Nanobody design against ribosomal protein eL22

The target is eL22, a protein of the large ribosomal subunit, from Opisthokonta. The sequence used may represent a single domain.

Target sequence: MAPRVPRGKKLVQNFNIDISDPAGDKIIDPAAFEKFLHDRIKVQGQTGNLGDVVTITRNGTDSIAVATKGPFSKRYLKYLSKKFLKKNKVREYLRVIAVNKNTYKLKYFNISNQEEEAEE

Starting nanobody: QVQLQESGGGLVQAGGSLRLSCAASGSIGTILTMGWYRQAPGKQRELVAHSSIGGRTEYADSVKGRFTISRDNAKNTVYLQMNSLKPEDTAVYYCNARVLLRSGTTEQYWGQGTQVTVSS

Folding the sequences together gives this model.
Amino acid sequence: MAPRVPRGKKLVQNFNIDISDPAGDKIIDPAAFEKFLHDRIKVQGQTGNLGDVVTITRNGTDSIAVATKGPFSKRYLKYLSKKFLKKNKVREYLRVIAVNKNTYKLKYFNISNQEEEAEE
Amino acid sequence: QVQLQESGGGLVQAGGSLRLSCAASGSIGTILTMGWYRQAPGKQRELVAHSSIGGRTEYADSVKGRFTISRDNAKNTVYLQMNSLKPEDTAVYYCNARVLLRSGTTEQYWGQGTQVTVSS
Repeated sequence: MAPRVPRGKKLVQNFNIDISDPAGDKIIDPAAFEKFLHDRIKVQGQTGNLGDVVTITRNGTDSIAVATKGPFSKRYLKYLSKKFLKKNKVREYLRVIAVNKNTYKLKYFNISNQEEEAEE
Repeated sequence: QVQLQESGGGLVQAGGSLRLSCAASGSIGTILTMGWYRQAPGKQRELVAHSSIGGRTEYADSVKGRFTISRDNAKNTVYLQMNSLKPEDTAVYYCNARVLLRSGTTEQYWGQGTQVTVSS
């Protein structure tokens, strides 16, 4: 759920997707992820035209920043991140984990914990 | 532990071709990437090509269009087809693998290297 704008102030949100592990290991391409988000994020029901409302930038191989003006859902970024991982055939090795209120991180599965939680 | 064994190096005339192979053996873990680096005398080791578990490939600009990396996951083997060889391609070529450990961290392994010499 995207936050409402309280007290008459315009909502500005700065989200971050930490990709340092898989990008540093060269199993995903930061430029490809940036383009994927640009092409898939909908603004007023339309993809591919973000205008001033959503700005996507890369911070090297470390992260993708998504700056938004107005309501925007952090969980929408999680959804799109999972779709990107699946398209790139690496979803089974990586999870999209919330690390704070505005940040997701792409983390490798811990195989020891995976054996304990194998079925859900 | 992963061991990498290169083969296919040698002496070839300019314009010729060579095919390098690198087989990984040891514990079966998850090999995230396999690829090739090279080091000429007096120079730093540089990336030539890599192939990720998801099928992504990357090449150094100096070899694009001439070299092709391929990966046989059933044999844990990576190949580098080197066409249109130039004297500048003369170097020791090293196989590299990045492996995802059970802890969720990654580790690199290196082969011993194979000499490629391109005569004019």

Numbering is sequential along each chain and follows no antibody scheme. The site spans three stretches of the target: G24 to D29, where charged residues flank two isoleucines; N88 to Y93, which is largely helical; and Y108 to E115, which runs from a strand through a loop into a helix. The binder initially meets the first with CDR2 and CDR3, the second with CDR1 and CDR2, and the third with CDR1 and CDR3. All structures and outcomes here are computed predictions, plausible but untested by experiment. Each candidate is made from the baseline, the best design so far, and compared with it.

Candidate 1. The change is R56→Y in CDR2, where the arginine hydrogen-bonds to the backbone of target K26 and rests against target I28 and D29. The variant gains predicted affinity and becomes the baseline. Tyrosine gives up the hydrogen bond but lies along target K26, I27, I28 and D29. A broad, rigid ring probably covers this loop better than a flexible charged chain.

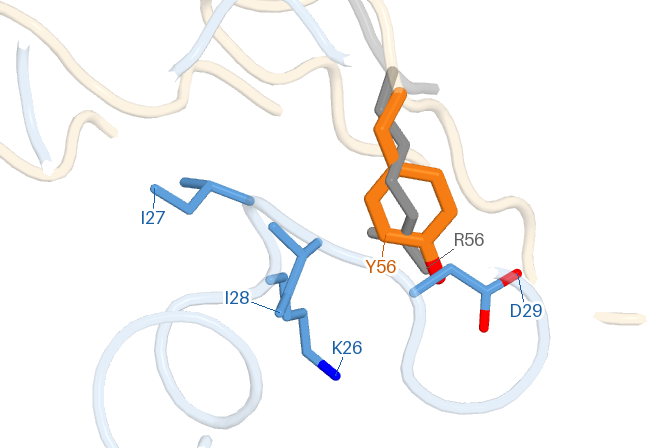
R56→Y beside target K26, I27, I28 and D29, with the old side chain gray, the new one orange and target residues blue. Each close-up shows one of several predicted models, with close polar atoms joined by dashes; the text counts only contacts that most of the models share.

Candidate 2. S103→T alters a CDR3 serine whose backbone hydrogen-bonds to target N110. With this change, the binder is expected to bind about equally well, and the baseline stays. Threonine keeps the bond, presumably because a backbone contact depends little on the side chain.

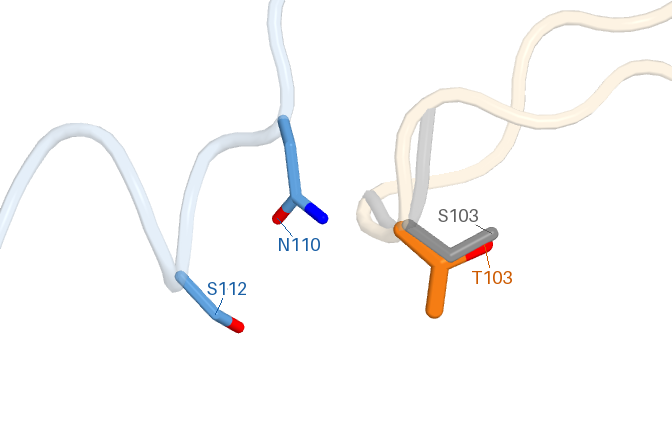
S103→T with target N110 and S112.

Candidate 3. G104→L replaces a CDR3 glycine that only grazes target Y108, F109 and N110. The change is modelled as binding-neutral and is not kept. Leucine settles against all three, but binder R102 loses its hold on target I111, and binder S103 its bond to target N110. The new packing may simply offset these losses.

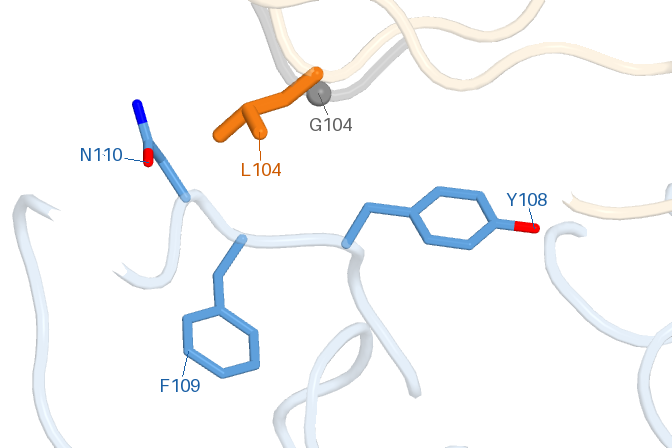
G104→L with target Y108, F109 and N110.

Candidate 4. The binder is changed by G54→K, at a CDR2 glycine in faint contact with target N88, K89 and V90. Severe impairment of binding is predicted, so glycine stays. The variant cannot be placed on the target with confidence, leaving no contacts to interpret. Lack of room for a long side chain is one possibility.

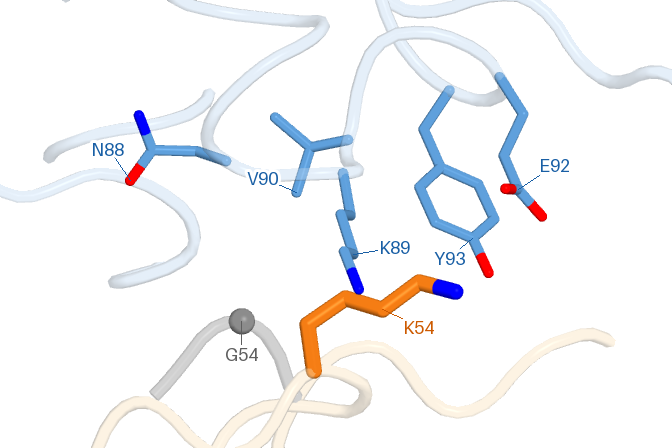
G54→K with target N88, K89, V90, E92 and Y93.

Candidate 5. G54→P replaces the same glycine next to target N88 to V90. This variant loses a great deal of predicted affinity and is dropped. Proline meets target I27 and V90, while binder Y56 comes away from target I28 and D29. With two such different replacements faring badly, the loop likely needs glycine's small size or backbone freedom.

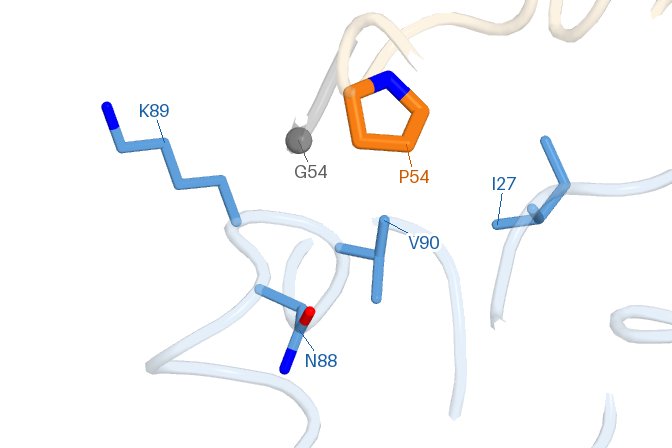
G54→P with target I27, N88, K89 and V90.

Candidate 6. T30→V alters a CDR1 threonine that leans on target Y93. The binder is predicted to bind about as well as before, and the baseline is unchanged. Valine has a similar shape and touches the same ring, which suggests that the threonine hydroxyl contributes little.

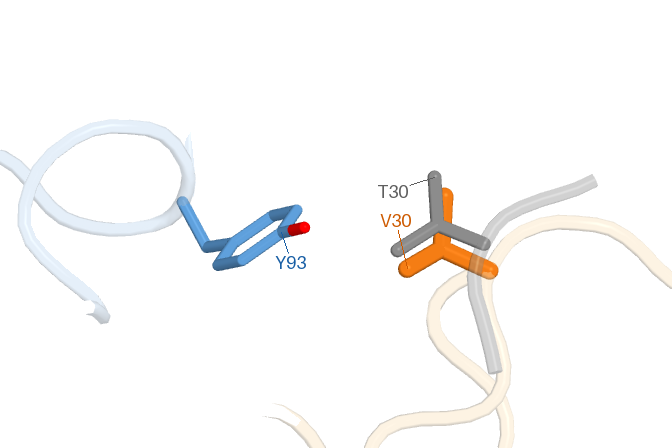
T30→V with target Y93.

Candidate 7. S103→Y/T106→V makes two changes in CDR3. The serine's backbone bonds to target N110, while the threonine hydrogen-bonds to target D25 and sits against D25 and Y108. The pair is computed to be neutral for binding and is set aside. Valine keeps the packing without the hydrogen bond, and tyrosine finds no stable partner. Binder R102 exchanges its contacts with target I111 for a salt bridge to target E116, which may compensate for the lost bonds.

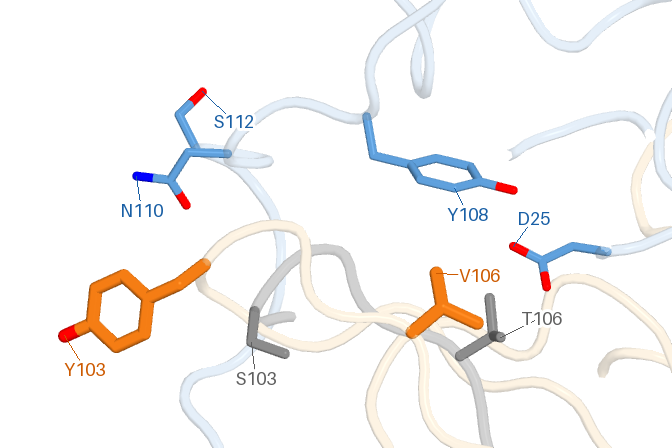
S103→Y/T106→V with target D25, Y108, N110 and S112.

Candidate 8. The binder receives T33→I, at a CDR1 threonine that brushes target D25, K26 and I27. Weaker predicted binding follows, and threonine is retained. Isoleucine presses on target K26 and I27, but binder S52 and Y56 both lose I27, and binder R102 loses its backbone bond to target I111. The larger side chain seems to displace its neighbors.

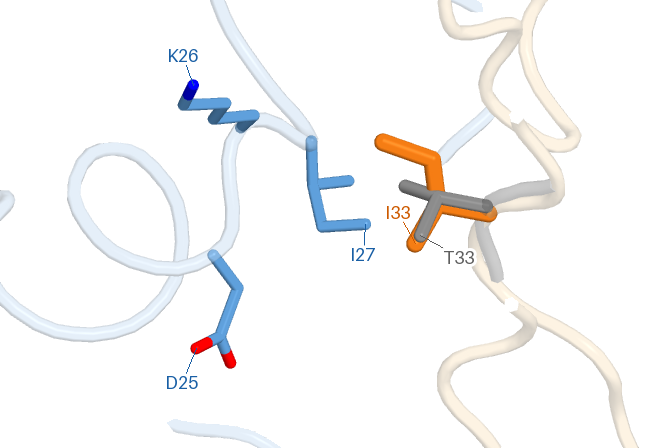
T33→I with target D25, K26 and I27.

Candidate 9. E58→S/S103→N replaces a CDR2 glutamate that has no persistent target contact, along with the CDR3 serine bonded to target N110. The variant roughly keeps its predicted affinity, and the baseline stands. The new serine is also unengaged, and asparagine preserves the backbone bond. Binder L47 reaches target K26, while binder Y56 and R102 stop packing against target I27 and I111, respectively. These shifts appear to sum to little.

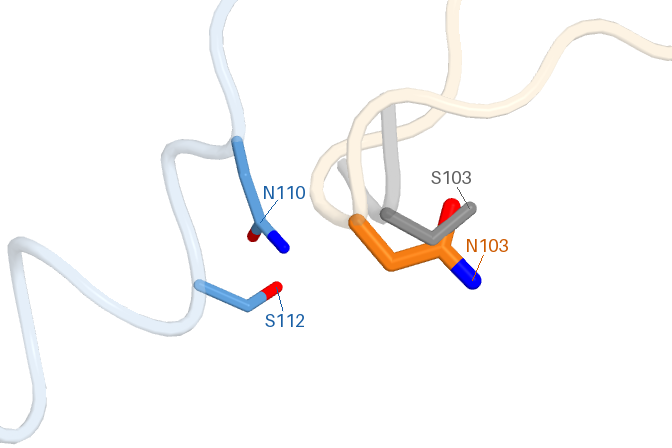
S103→N with target N110 and S112.

Candidate 10. L32→F changes a CDR1 leucine lying against target I27 and Y108. With phenylalanine, the binder is expected to bind worse, so leucine stays. The ring keeps both partners and adds target Y93, and binder T33 now meets target K26. The contacts do not explain the loss.

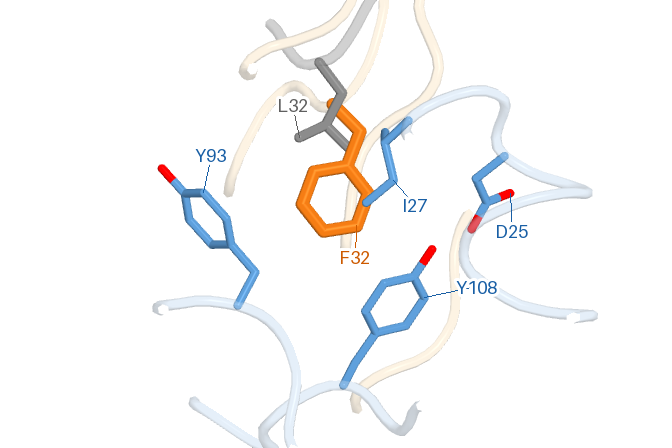
L32→F with target D25, I27, Y93 and Y108.

Candidate 11. H50→S replaces a CDR2 histidine that rests on target K26. It is a predicted gain for binding and enters the baseline. Serine hardly reaches the lysine, which now contacts binder framework residue L47. That contact also appears in candidate 9 without a net benefit, so relief of crowding around the lysine may be the better explanation.

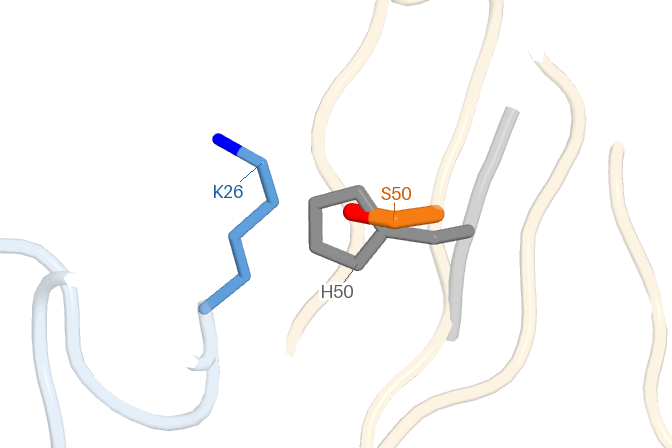
H50→S with target K26.

Candidate 12. The binder is changed by R98→Q in CDR3. The arginine lies against target D25, forms a salt bridge with it and hydrogen-bonds to the backbone of target G24. Modelled binding is impaired, and the change is dropped. Glutamine touches and hydrogen-bonds to D25, but the salt bridge and the G24 bond disappear. Binder L32 gains target I27 as Y56 loses it, and the links from binder E58 to target K26 and binder T106 to target D25 break. The cost probably lies in this wider polar network.

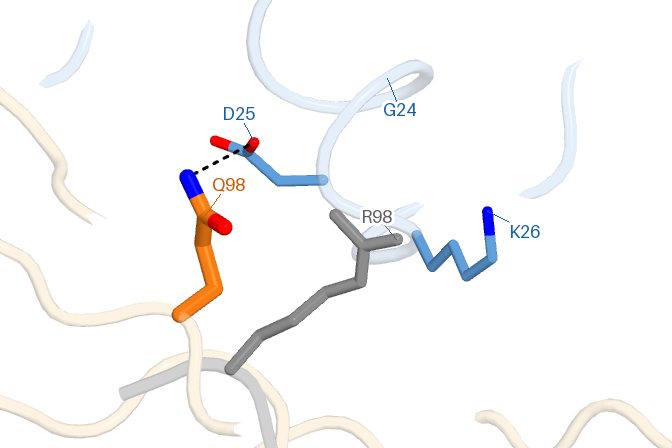
R98→Q with target G24, D25 and K26.

Candidate 13. T33→K/Y56→D alters the CDR1 threonine, now hydrogen-bonded to the backbone of target D25, and the CDR2 tyrosine covering target K26 to D29. The variant suffers a large loss of predicted affinity and is discarded. Lysine keeps the backbone bond, but aspartate leaves the loop and only skims target N88. Binder L32, L47 and S52 also lose packing. Replacing the ring with an acid near target D29 is a plausible cause, though neither change is tested alone.

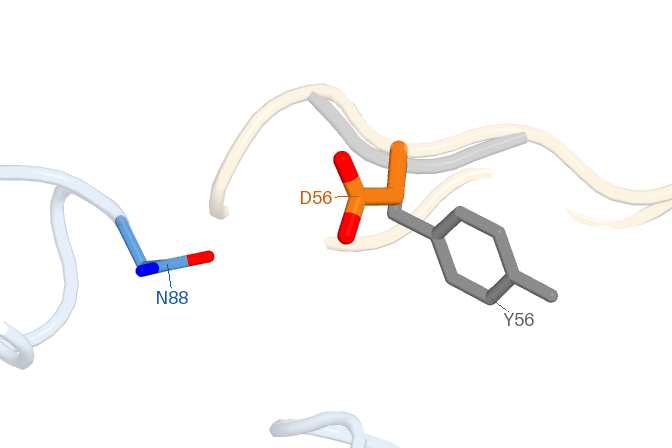
Y56→D with target N88, the old binder laid onto the new pose.

Candidate 14. I28→S/R98→H replaces the binder's own I28, a CDR1 residue with no lasting target contact, and the CDR3 arginine that engages target G24 and D25. With both changes, the binder is predicted to bind better, and both join the baseline. Serine stays out of the interface, while histidine sits against target D25 and hydrogen-bonds to it. Binder R102 adds a backbone bond with target S112 and a salt bridge with target E115, and binder L47 leaves target K26. A salt bridge at position 98 thus seems dispensable, but the gain cannot be assigned to either change.

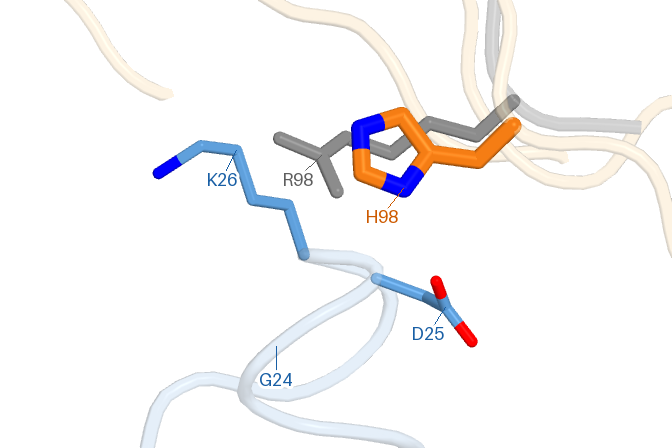
R98→H with target G24, D25 and K26.

Candidate 15. H98→N replaces that histidine, which both touches and bonds to target D25. The change is a loss for computed binding, so histidine remains. Asparagine keeps only the hydrogen bond. Binder T106 also lets go of target D25, and binder R102 loses its bond to target S112, although binder T30, L47 and E58 gain packing. Taken with the glutamine result, this suggests that a hydrogen bond from position 98 is not enough to support the surrounding contacts.

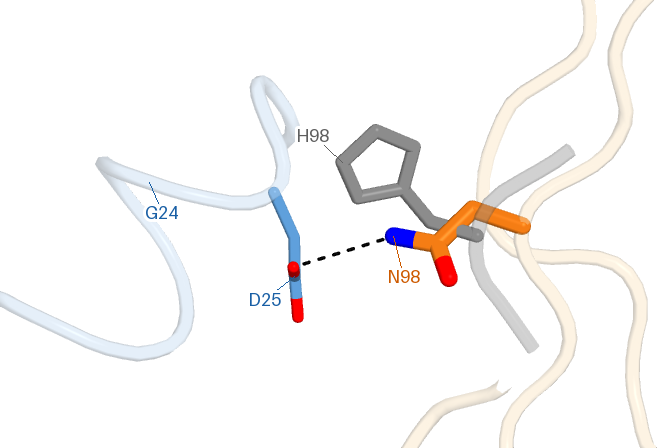
H98→N with target G24 and D25.

Candidate 16. The binder is changed by Y56→R, which puts the starting residue in place of the tyrosine along target K26 to D29. Predicted binding is heavily impaired, and tyrosine stays. The pose shifts, and arginine finds no consistent contact. Binder E58 loses its salt bridge to target K26, binder H98 its packing with target D25, and binder R102 its bond to target I111. The ring probably helps set the orientation of the whole binder.

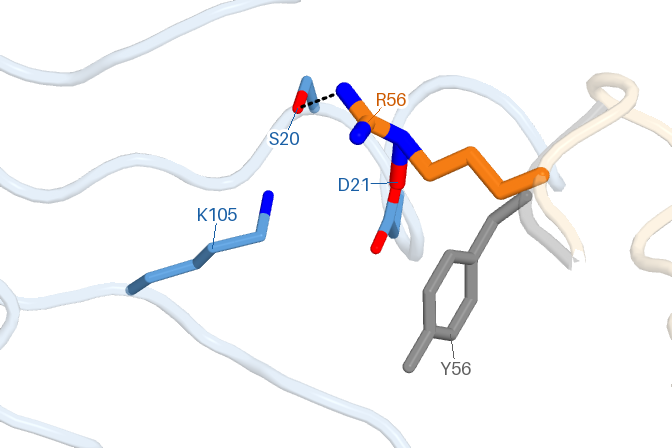
Y56→R with target S20, D21 and K105, the old binder laid onto the new pose.

The best design is candidate 14, which carries I28→S/H50→S/R56→Y/R98→H. It is predicted to bind far better than the starting nanobody, and its interface is modelled with confidence.

Final sequence: QVQLQESGGGLVQAGGSLRLSCAASGSSGTILTMGWYRQAPGKQRELVASSSIGGYTEYADSVKGRFTISRDNAKNTVYLQMNSLKPEDTAVYYCNAHVLLRSGTTEQYWGQGTQVTVSS

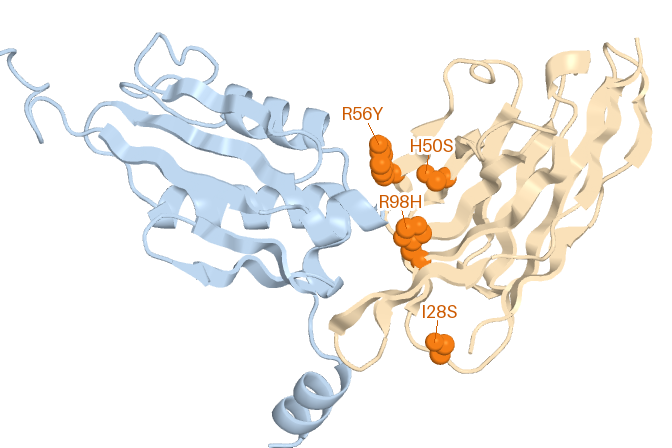
The final complex, with the target pale blue, the binder pale orange and side chains that differ from the start as orange spheres.

The predictions favor a binder that covers the target's D25 to D29 stretch without crowding it. Tyrosine at binder position 56 lies along this stretch, with a small serine at 50 and S52 against target I27. Target D25 is held by polar binder residues: T33, T106 and a histidine at 98 that both packs and hydrogen-bonds. The binder's aliphatic L32, I53 and L100 cover target Y93 and Y108, and the backbone of binder R102 and S103 bonds to target N110 to S112. Salt bridges join binder E58 to target K26 and binder R102 to target E115.

Binder positions 30, 58, 103, 104 and 106 tolerate the changes tried, with no predicted benefit. The predictions disfavor replacing G54, adding bulk at 32 or 33, placing an amide at 98, and trading Y56 for a charged residue. They also suggest judging any new contact by what it costs the neighboring ones.